The target was a dinitrogenase iron-molybdenum cofactor biosynthesis domain-containing protein from Alphaproteobacteria.

Target sequence: MKIVFTLQGDGRDGLVDRRFGRADTFLIYNSETDERQLVANAAVDAAMGAGLKAAENIVALGAVALVTGECGVKALHALHRAGVKVYSTDSATFEDALEELRQGSLREAQPA

Starting minibinder sequence: SLRELKRTVIDIILEMSRDELIRAMQMFERKTGNPKFAKLAEMARKHAEDPIKKRLIIFYFTVLLDAVVDGDGGMGELDDALAAAEAADANNQ

Structure prediction before any mutation:
């Protein structure tokens, strides 16, 4: 299963970006193989609608979960209805956020 | 009401088959007059056998329902996404 984490910069430092639509990089984590892939967030420079454009890209990747910080109300609703669970993390690094997810300790954002 | 119909569809949307999605989209097209629902129905006919493409079509349907029924924003982003999808189909040999 594919799980997406939002990362700062080029993602090589493993630092989580708590901004969903404005994060520079997505880490695509395969929970079955432990494979990690960094891809640029193509929506990061959108003047308007970055959240919905980023959400569209998450769904198109086939992700079943998104681990980030803040996610706008419209993006959250559309992601949830398209089968993406959205989690919020306070962890600074991908490795810590992944461990929180494995232990079931991340808070799932609920659409309104 | 349209809001009640939207709620009913949204509650089961992930479990809907391709044909159920198409019928729901056509129903909203008839009730709202918005031709984007007919465009989504055609995308679903062509692509919703692919599980990832089906989820993407559900994403677009949710955005359109929110924009048309509740008056929420997102229509411009949806227009761009639909235009890009049509361009991709036209280039696909």
């Amino acid at each position: 299963m594919k799980i997406v984490f939002t990362l700062q910069g080029d993602g090589r430092d493993g630092l989580v970006d708590r901004r969903f639509g404005r994060a520079d990089t997505f880490l695509i984590y395969n929970s079955e193989t432990d494979e990690r892939q960094l891809v640029a967030n193509a929506a990061v420079d959108a003047a308007m609608g970055a959240g919905l454009k980023a959400a569209e890209n998450i769904v198109a990747l086939g992700a079943v979960a998104l681990v980030t910080g803040e996610c706008g109300v419209k993006a959250l609703h559309a992601l949830h209805r398209a089968g993406v669970k959205v989690y919020s993390t306070d962890s600074a690094t991908f490795e810590d956020a992944l461990e929180e997810l494995r232990q079931g300790s991340l808070r799932e954002a609920q659409p309104a | 009401s349209l809001r009640e119909l939207k709620r009913t569809v949204i509650d089961i949307i992930l479990e809907m088959s391709r044909d159920e999605l198409i019928r729901a989209m056509q129903m909203f097209e008839r009730k709202t007059g918005n031709p984007k629902f007919a465009k989504l129905a055609e995308m679903a006919r062509k692509h919703a056998e692919d599980p990832i493409k089906k989820r993407l079509i559900i994403f677009y349907f949710t955005v359109l329902l929110d924009a048309v029924v509740d008056g929420d924003g997102g229509m411009g982003e949806l227009d761009d996404a639909l235009a890009a999808a049509e361009a991709a189909d036209a280039n696909n040999q």

All structures and binding outcomes here were predicted by computation rather than measured.

## Mutant 1: F59Y and D72Y

Phe59, on the binder's helix 4, lay against the target's Leu52, Ala55, Glu56, Val59 and Ala78, while the binder's loop residue Asp72 grazed target Lys74. With tyrosine at both positions, computed binding went down sharply, and the starting design was kept. The mutant could not be placed reliably on the target, so its contacts were unknown. A hydroxyl at position 59 may have been hard to accommodate in such nonpolar surroundings, although the two substitutions could not be separated.

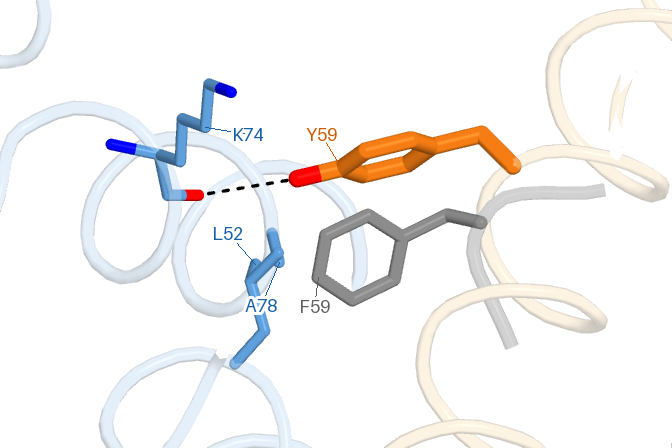
F59Y with the old binder laid onto the new pose, showing the old side chain in gray, the new one in orange and target Leu52, Lys74 and Ala78 in blue. The close-ups each come from a single predicted structure, whose polar contacts are dashed; some don't hold up in repeat predictions, and the text doesn't count them.

## Mutant 2: L56F and A81K

The binder's Leu56, on helix 4, rested on target Val59 and Ala60, and its Ala81, on helix 5, just reached target Glu56. This mutant came out far behind the starting design in the prediction, with no dependable bound arrangement. A rigid aromatic ring might have fitted poorly where leucine sat, but the lysine could also have contributed.

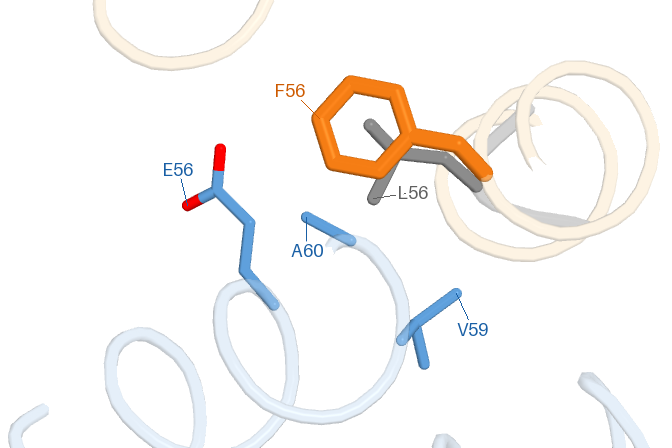
L56F beside target Glu56, Val59 and Ala60.

## Mutant 3: F59Y and G73F

Tyrosine again replaced the binder's Phe59 in its largely nonpolar site, this time with phenylalanine replacing Gly73, a loop residue that brushed target Lys74. Predicted binding was greatly reduced from the start, and no trustworthy complex emerged. The shared F59Y became the natural suspect, since burying a hydroxyl without a partner is costly, though it had not been tested alone.

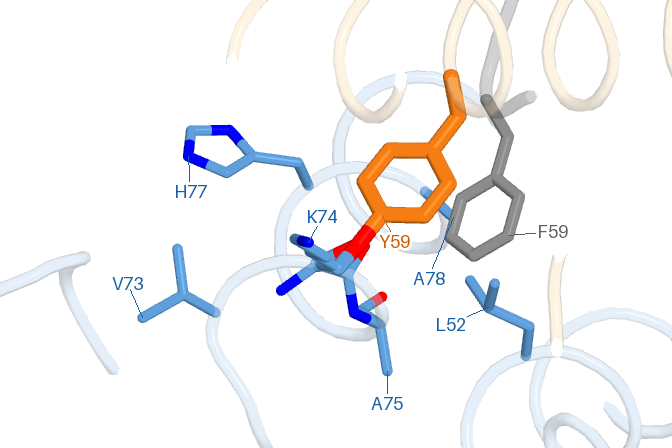
F59Y, with the old binder overlaid on the new pose, and target Leu52, Val73, Lys74, Ala75, His77 and Ala78.

## Mutant 4: F59I and G73L

The same binder residues, the well-packed Phe59 and the peripheral Gly73, received aliphatic side chains. The result was far inferior to the start by the score. Leu73 only skimmed target Lys74, and Ile59 met target Val59 and Ala82 but lost the ring's other partners. On helix 1, the binder's Ile10 lost its backbone hydrogen bond to target Arg81, and Ile13 its packing there. Hydrophobicity alone seemed insufficient at position 59, where the ring's reach probably mattered.

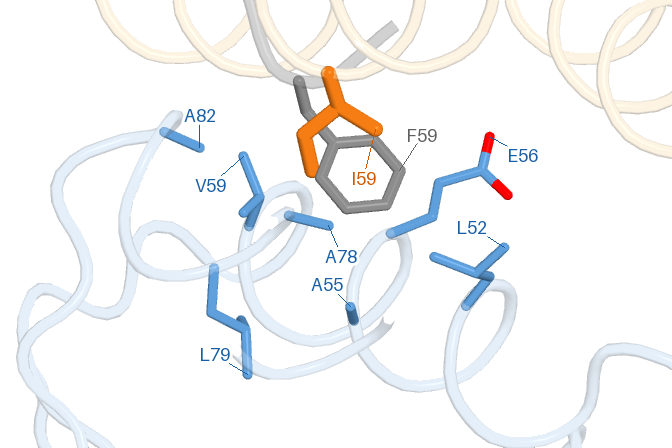
F59I among target Leu52, Ala55, Glu56, Val59, Ala78, Leu79 and Ala82.

## Mutant 5: Y60N and T62Q

On the binder's helix 4, Tyr60 leaned on target Glu56 and hydrogen-bonded to it, while Thr62 sat against target His77, Ala78 and Arg81. Predicted binding was essentially unchanged, so the starting design stayed. Asn60 preserved the hydrogen bond. Gln62 gave up His77 but hydrogen-bonded to Arg81, while the bonds from binder Ile10 to Arg81 and binder Asp66 to His77 disappeared. Gains and losses may have roughly cancelled.

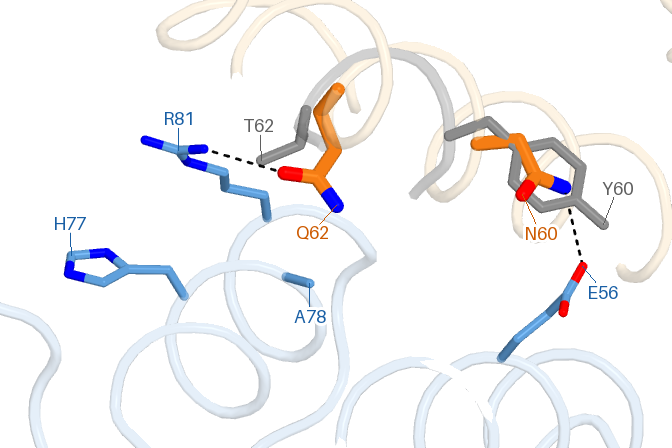
T62Q and Y60N with target Glu56, His77, Ala78 and Arg81.

## Mutant 6: D11F and R55K

The binder's Asp11, on helix 1, had only a glancing contact with target Arg81, whereas Arg55, on helix 4, hydrogen-bonded to the backbone of target Ala63 and Ala82. These substitutions were predicted to weaken binding relative to the start. Phe11 found no lasting partner, and Lys55 made only faint contacts. Lysine kept the charge but probably could not bridge two stretches of backbone as arginine's branched guanidinium group had.

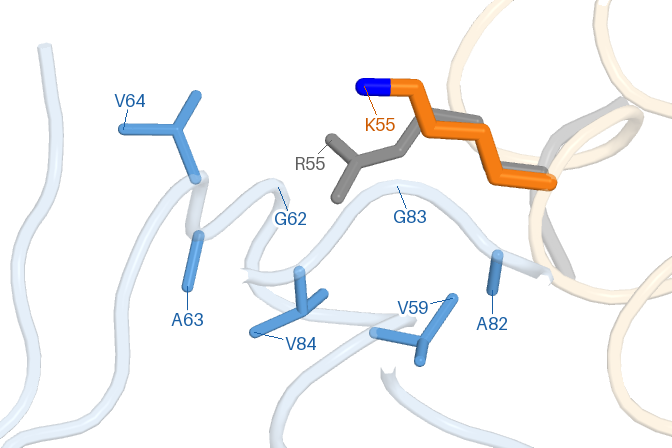
R55K near target Val59, Gly62, Ala63, Val64, Ala82, Gly83 and Val84.

## Mutant 7: R55L and G73E

Here leucine replaced the binder's backbone-binding Arg55, and glutamate replaced Gly73 at the edge of target Lys74. Computed binding fell far below that of the start, and the binder's placement was too uncertain to interpret. A leucine side chain cannot donate hydrogen bonds, which was consistent with a need for arginine, although the altered loop could have shared the blame.

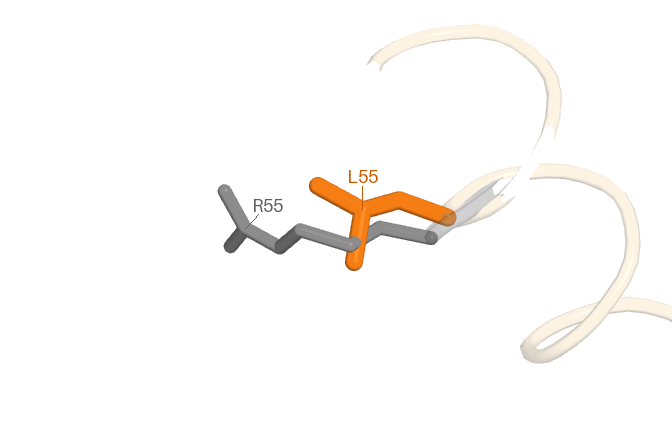
R55L with the old binder superimposed on the new pose and no target residues drawn.

## Mutant 8: I58L and G76A

The binder's Ile58, on helix 4, lightly touched target Arg81 and Ala82, and Gly76, on helix 5, had no consistent contact. The mutant came out ahead in the prediction and became the best design so far, carrying both substitutions forward. Neither new residue added contacts, but binder Arg55 gained a hydrogen bond to the backbone of target Gly83. Leucine and alanine favor helices more than isoleucine and glycine do, so a steadier fold was a plausible reason, with neither substitution isolated.

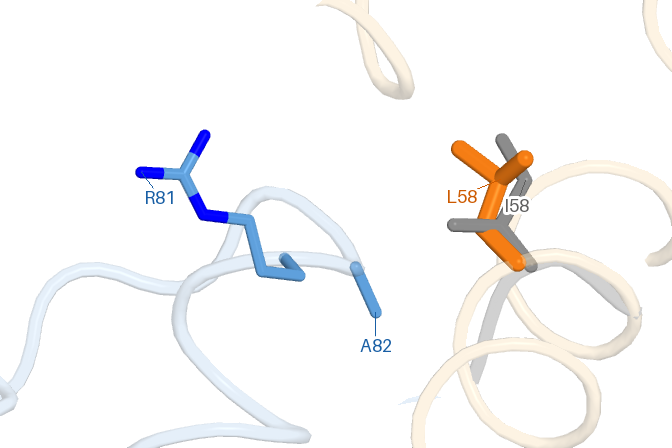
I58L next to target Arg81 and Ala82.

## Mutant 9: L56P and D72T

The binder's Leu56 covered target Val59 and Ala60, and Asp72 lay at the fringe of target Lys74. Replacing them was predicted to weaken binding severely compared with mutant 8. There was no reliable complex to inspect. Proline lacks the backbone amide hydrogen that a helix needs, so it may have distorted helix 4 as well as removing leucine's packing.

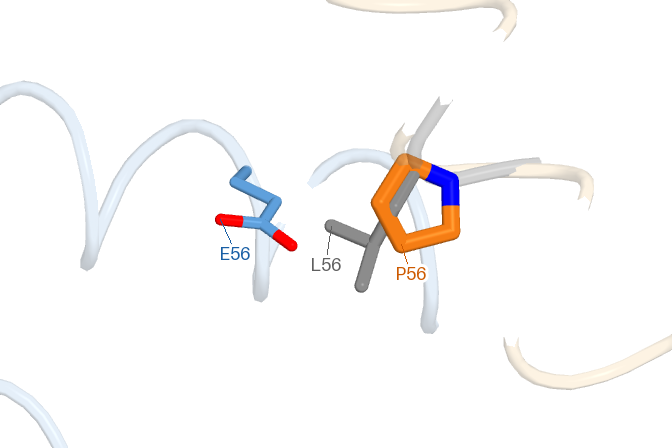
L56P and target Glu56, with the old binder laid onto the new pose.

## Mutant 10: T62V and G73A

Valine replaced the binder's Thr62, which nestled against target His77, Ala78 and Arg81, and alanine replaced Gly73 near target Lys74. By the score, this mutant was inferior to the best design so far. Val62 kept the same partners, and Ala73 grazed target Leu52. Binder Asp72 gained a salt bridge to Lys74, while binder Glu77 stopped packing against target Gly49. These contacts did not clearly explain the decline.

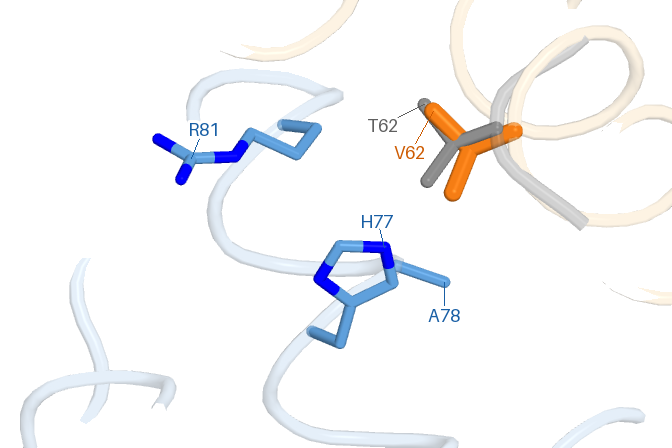
T62V against target His77, Ala78 and Arg81.

## Mutant 11: I10L and Y60R

The binder's Ile10 touched target His77 and Arg81, hydrogen-bonding to the latter through its backbone, and Tyr60 engaged target Glu56. Computed binding stayed about level with mutant 8, which was retained. Leu10 kept the interactions with Arg81, as was reasonable for a bond made by the backbone, and Arg60 formed a salt bridge with Glu56. Position 60 appeared to accept different polar partners for that glutamate.

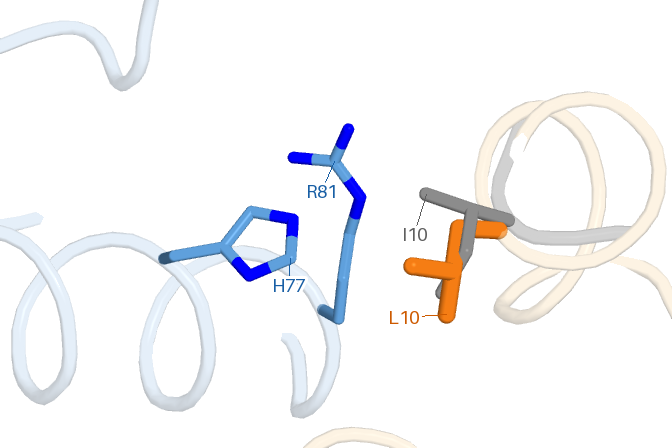
I10L alongside target His77 and Arg81.

## Mutant 12: T62V and D79A

The binder's Thr62, seated on target His77, Ala78 and Arg81, again became valine, while helix 5 lost Asp79, which had no stable target contact. Predicted binding was reduced relative to mutant 8. Val62 once more preserved the packing, and Ala79 stayed out of the interface. Two declines sharing T62V suggested that polarity was useful at position 62, where glutamine had been tolerated, but the contacts did not show why.

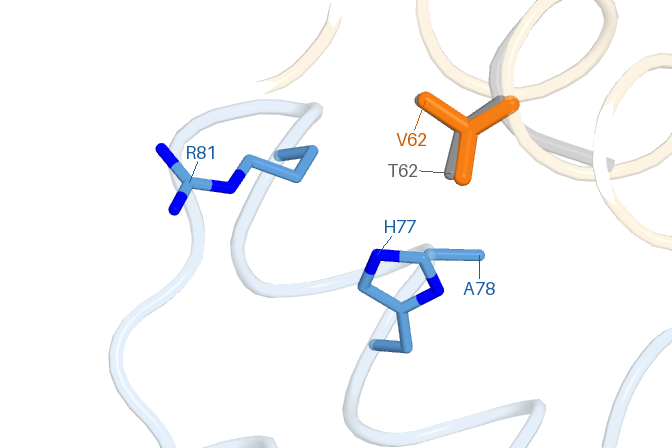
T62V with target residues His77, Ala78 and Arg81.

## Mutant 13: I13E and Y60N

On the binder's helix 1, Ile13 pressed against target Arg81, and on helix 4, Tyr60 contacted target Glu56. In the prediction, this pair finished far behind the best design so far. Asn60 kept its hydrogen bond, but Glu13 hardly reached Arg81, and binder Leu14 lost its contact with that residue too. Because Y60N had been tolerated in mutant 5, I13E was the likelier cause. The arginine apparently needed nonpolar packing here more than an opposite charge.

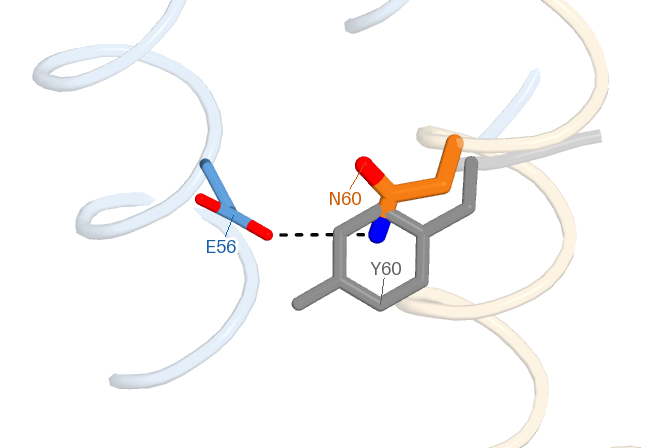
Y60N beside target Glu56.

## Mutant 14: I12N and A81M

The binder's Ile12, on helix 1, made no persistent target contact, and Ala81, on helix 5, scarcely reached target Glu56. Computed binding went up, and this mutant replaced mutant 8 as the best design so far. Asn12 remained outside the interface, while Met81 spread across target Leu52, Lys53 and Glu56. Binder Arg55 lost its bond to target Gly83. Methionine's long, flexible side chain probably helped by covering surface beyond alanine's reach, though a contribution from I12N could not be excluded.

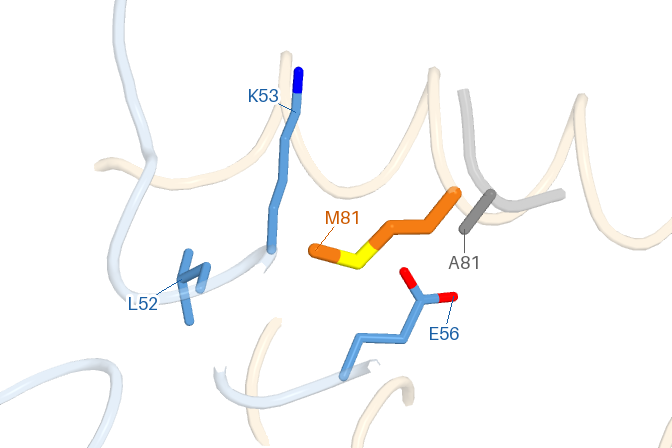
A81M with target Leu52, Lys53 and Glu56.

## Mutant 15: D80A and M81F

These substitutions changed neighbors on the binder's helix 5: Asp80, which had no regular partner, and Met81, which lay over target Leu52, Lys53 and Glu56. The mutant was about equal to mutant 14 by the score and was not adopted. Ala80 made no lasting contact, and Phe81 covered the same residues as methionine. The site seemed to suit a large nonpolar group without demanding one shape.

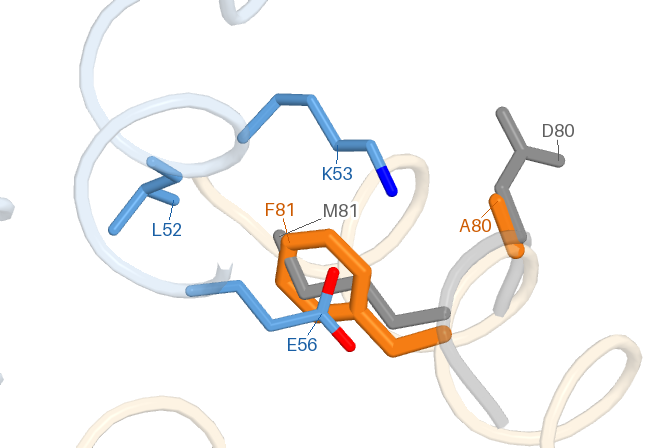
M81F and D80A, shown with target Leu52, Lys53 and Glu56.

## Mutant 16: V63L and E77V

The binder's Val63, on helix 4, contacted target Leu52, and Glu77, on helix 5, rested on target Gly49 and Leu52. Predicted binding was effectively unchanged, leaving mutant 14 in place. Leu63 additionally reached target Ala78, and Val77 added target Met48 and Lys53, but binder Phe59 lost its contact with Leu52. Extra packing at the edge may have been offset by poorer seating at the center.

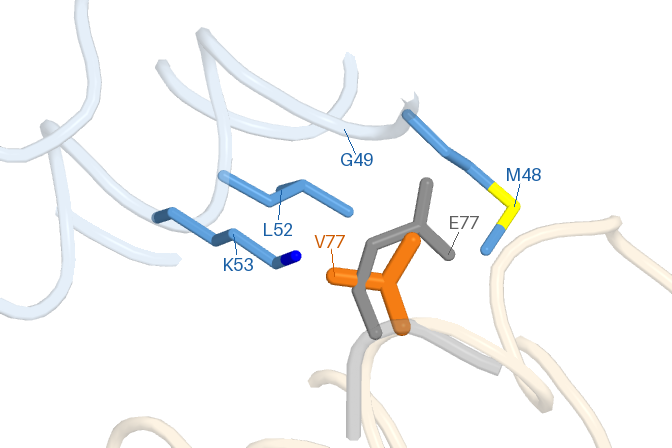
E77V among target Met48, Gly49, Leu52 and Lys53.

## Mutant 17: Y60R and E77A

Arginine replaced the binder's Tyr60, the partner of target Glu56, and alanine replaced Glu77 over target Gly49 and Leu52. The prediction put this mutant roughly even with mutant 14, which remained the best design so far. Arg60 again formed a salt bridge with Glu56, and Ala77 touched target Leu52 and Lys53, while binder Met81 lost Leu52. Neither the ring at position 60 nor the charge at position 77 appeared essential.

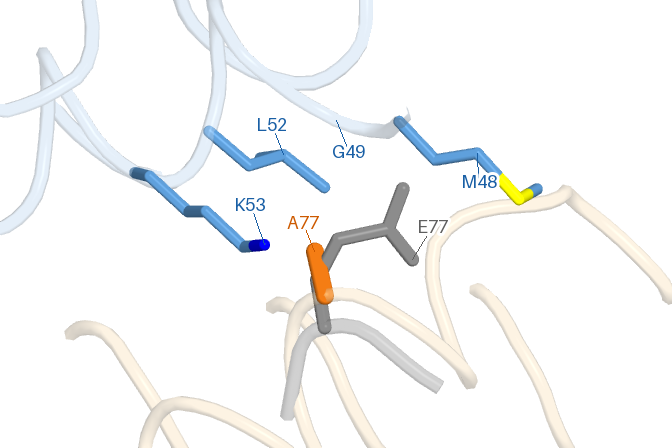
E77A near target Met48, Gly49, Leu52 and Lys53.

## Mutant 18: D11R and F59H

In the best design so far, Asp11 formed a salt bridge with target Arg81, and Phe59 sat among target Leu52, Ala55, Glu56, Val59, Ala78 and Ala82. Changing both sent computed binding down. Arg11 had no steady partner. His59 hydrogen-bonded to the backbone of Leu52 but packed only against Leu52 and Glu56. A smaller, polar ring probably served this site poorly, and the lost salt bridge at position 11 may have added to the cost.

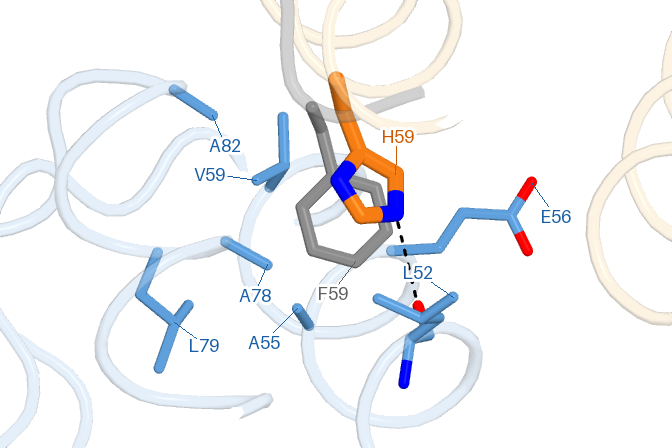
F59H among target Leu52, Ala55, Glu56, Val59, Ala78, Leu79 and Ala82.

## The design and its target

The best design overall was mutant 14, which carried I12N, I58L, G76A and A81M. Its predicted binding was greatly improved over the start, and its interface was modelled with confidence.

Final sequence: SLRELKRTVIDNILEMSRDELIRAMQMFERKTGNPKFAKLAEMARKHAEDPIKKRLILFYFTVLLDAVVDGDGGMAELDDMLAAAEAADANNQ

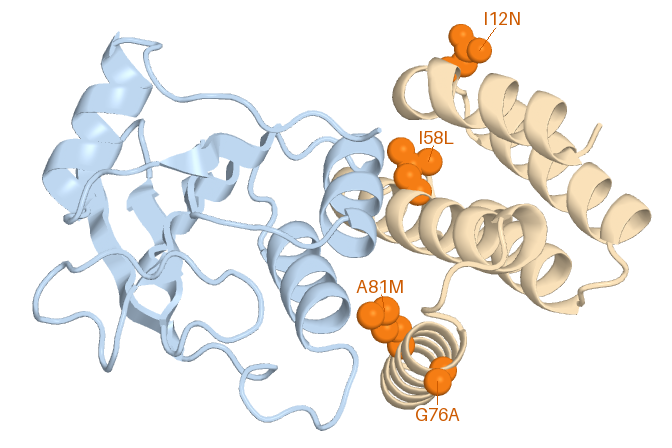
The whole final complex, with the target in pale blue, the binder in pale orange and the side chains that differ from the start as orange spheres.

The predictions favored an interface centered on the binder's helix 4, with phenylalanine at 59 in the nonpolar patch between target helices, leucine at 56 beside it, and arginine at 55 bonding to the target's backbone. Position 62 seemed to prefer a polar side chain, and position 60 accepted tyrosine, arginine or, in one pairing, asparagine opposite target Glu56. On helix 1, they favored nonpolar residues at 10, 13 and 14 around target Arg81. On helix 5, they favored methionine or phenylalanine at 81 and allowed variety at 77. Helix-friendly residues at 58 and 76 helped as a pair.

The substitutions to avoid, each judged alongside a second change, were tyrosine, isoleucine or histidine at binder position 59, lysine or leucine at 55, phenylalanine or proline at 56, valine at 62 and glutamate at 13. Every mutant that altered loop position 72 or 73 also fell behind, though always in the company of one of these. Overall, the predictions favored preserving the central contacts while extending nonpolar coverage toward target Leu52 and Lys53.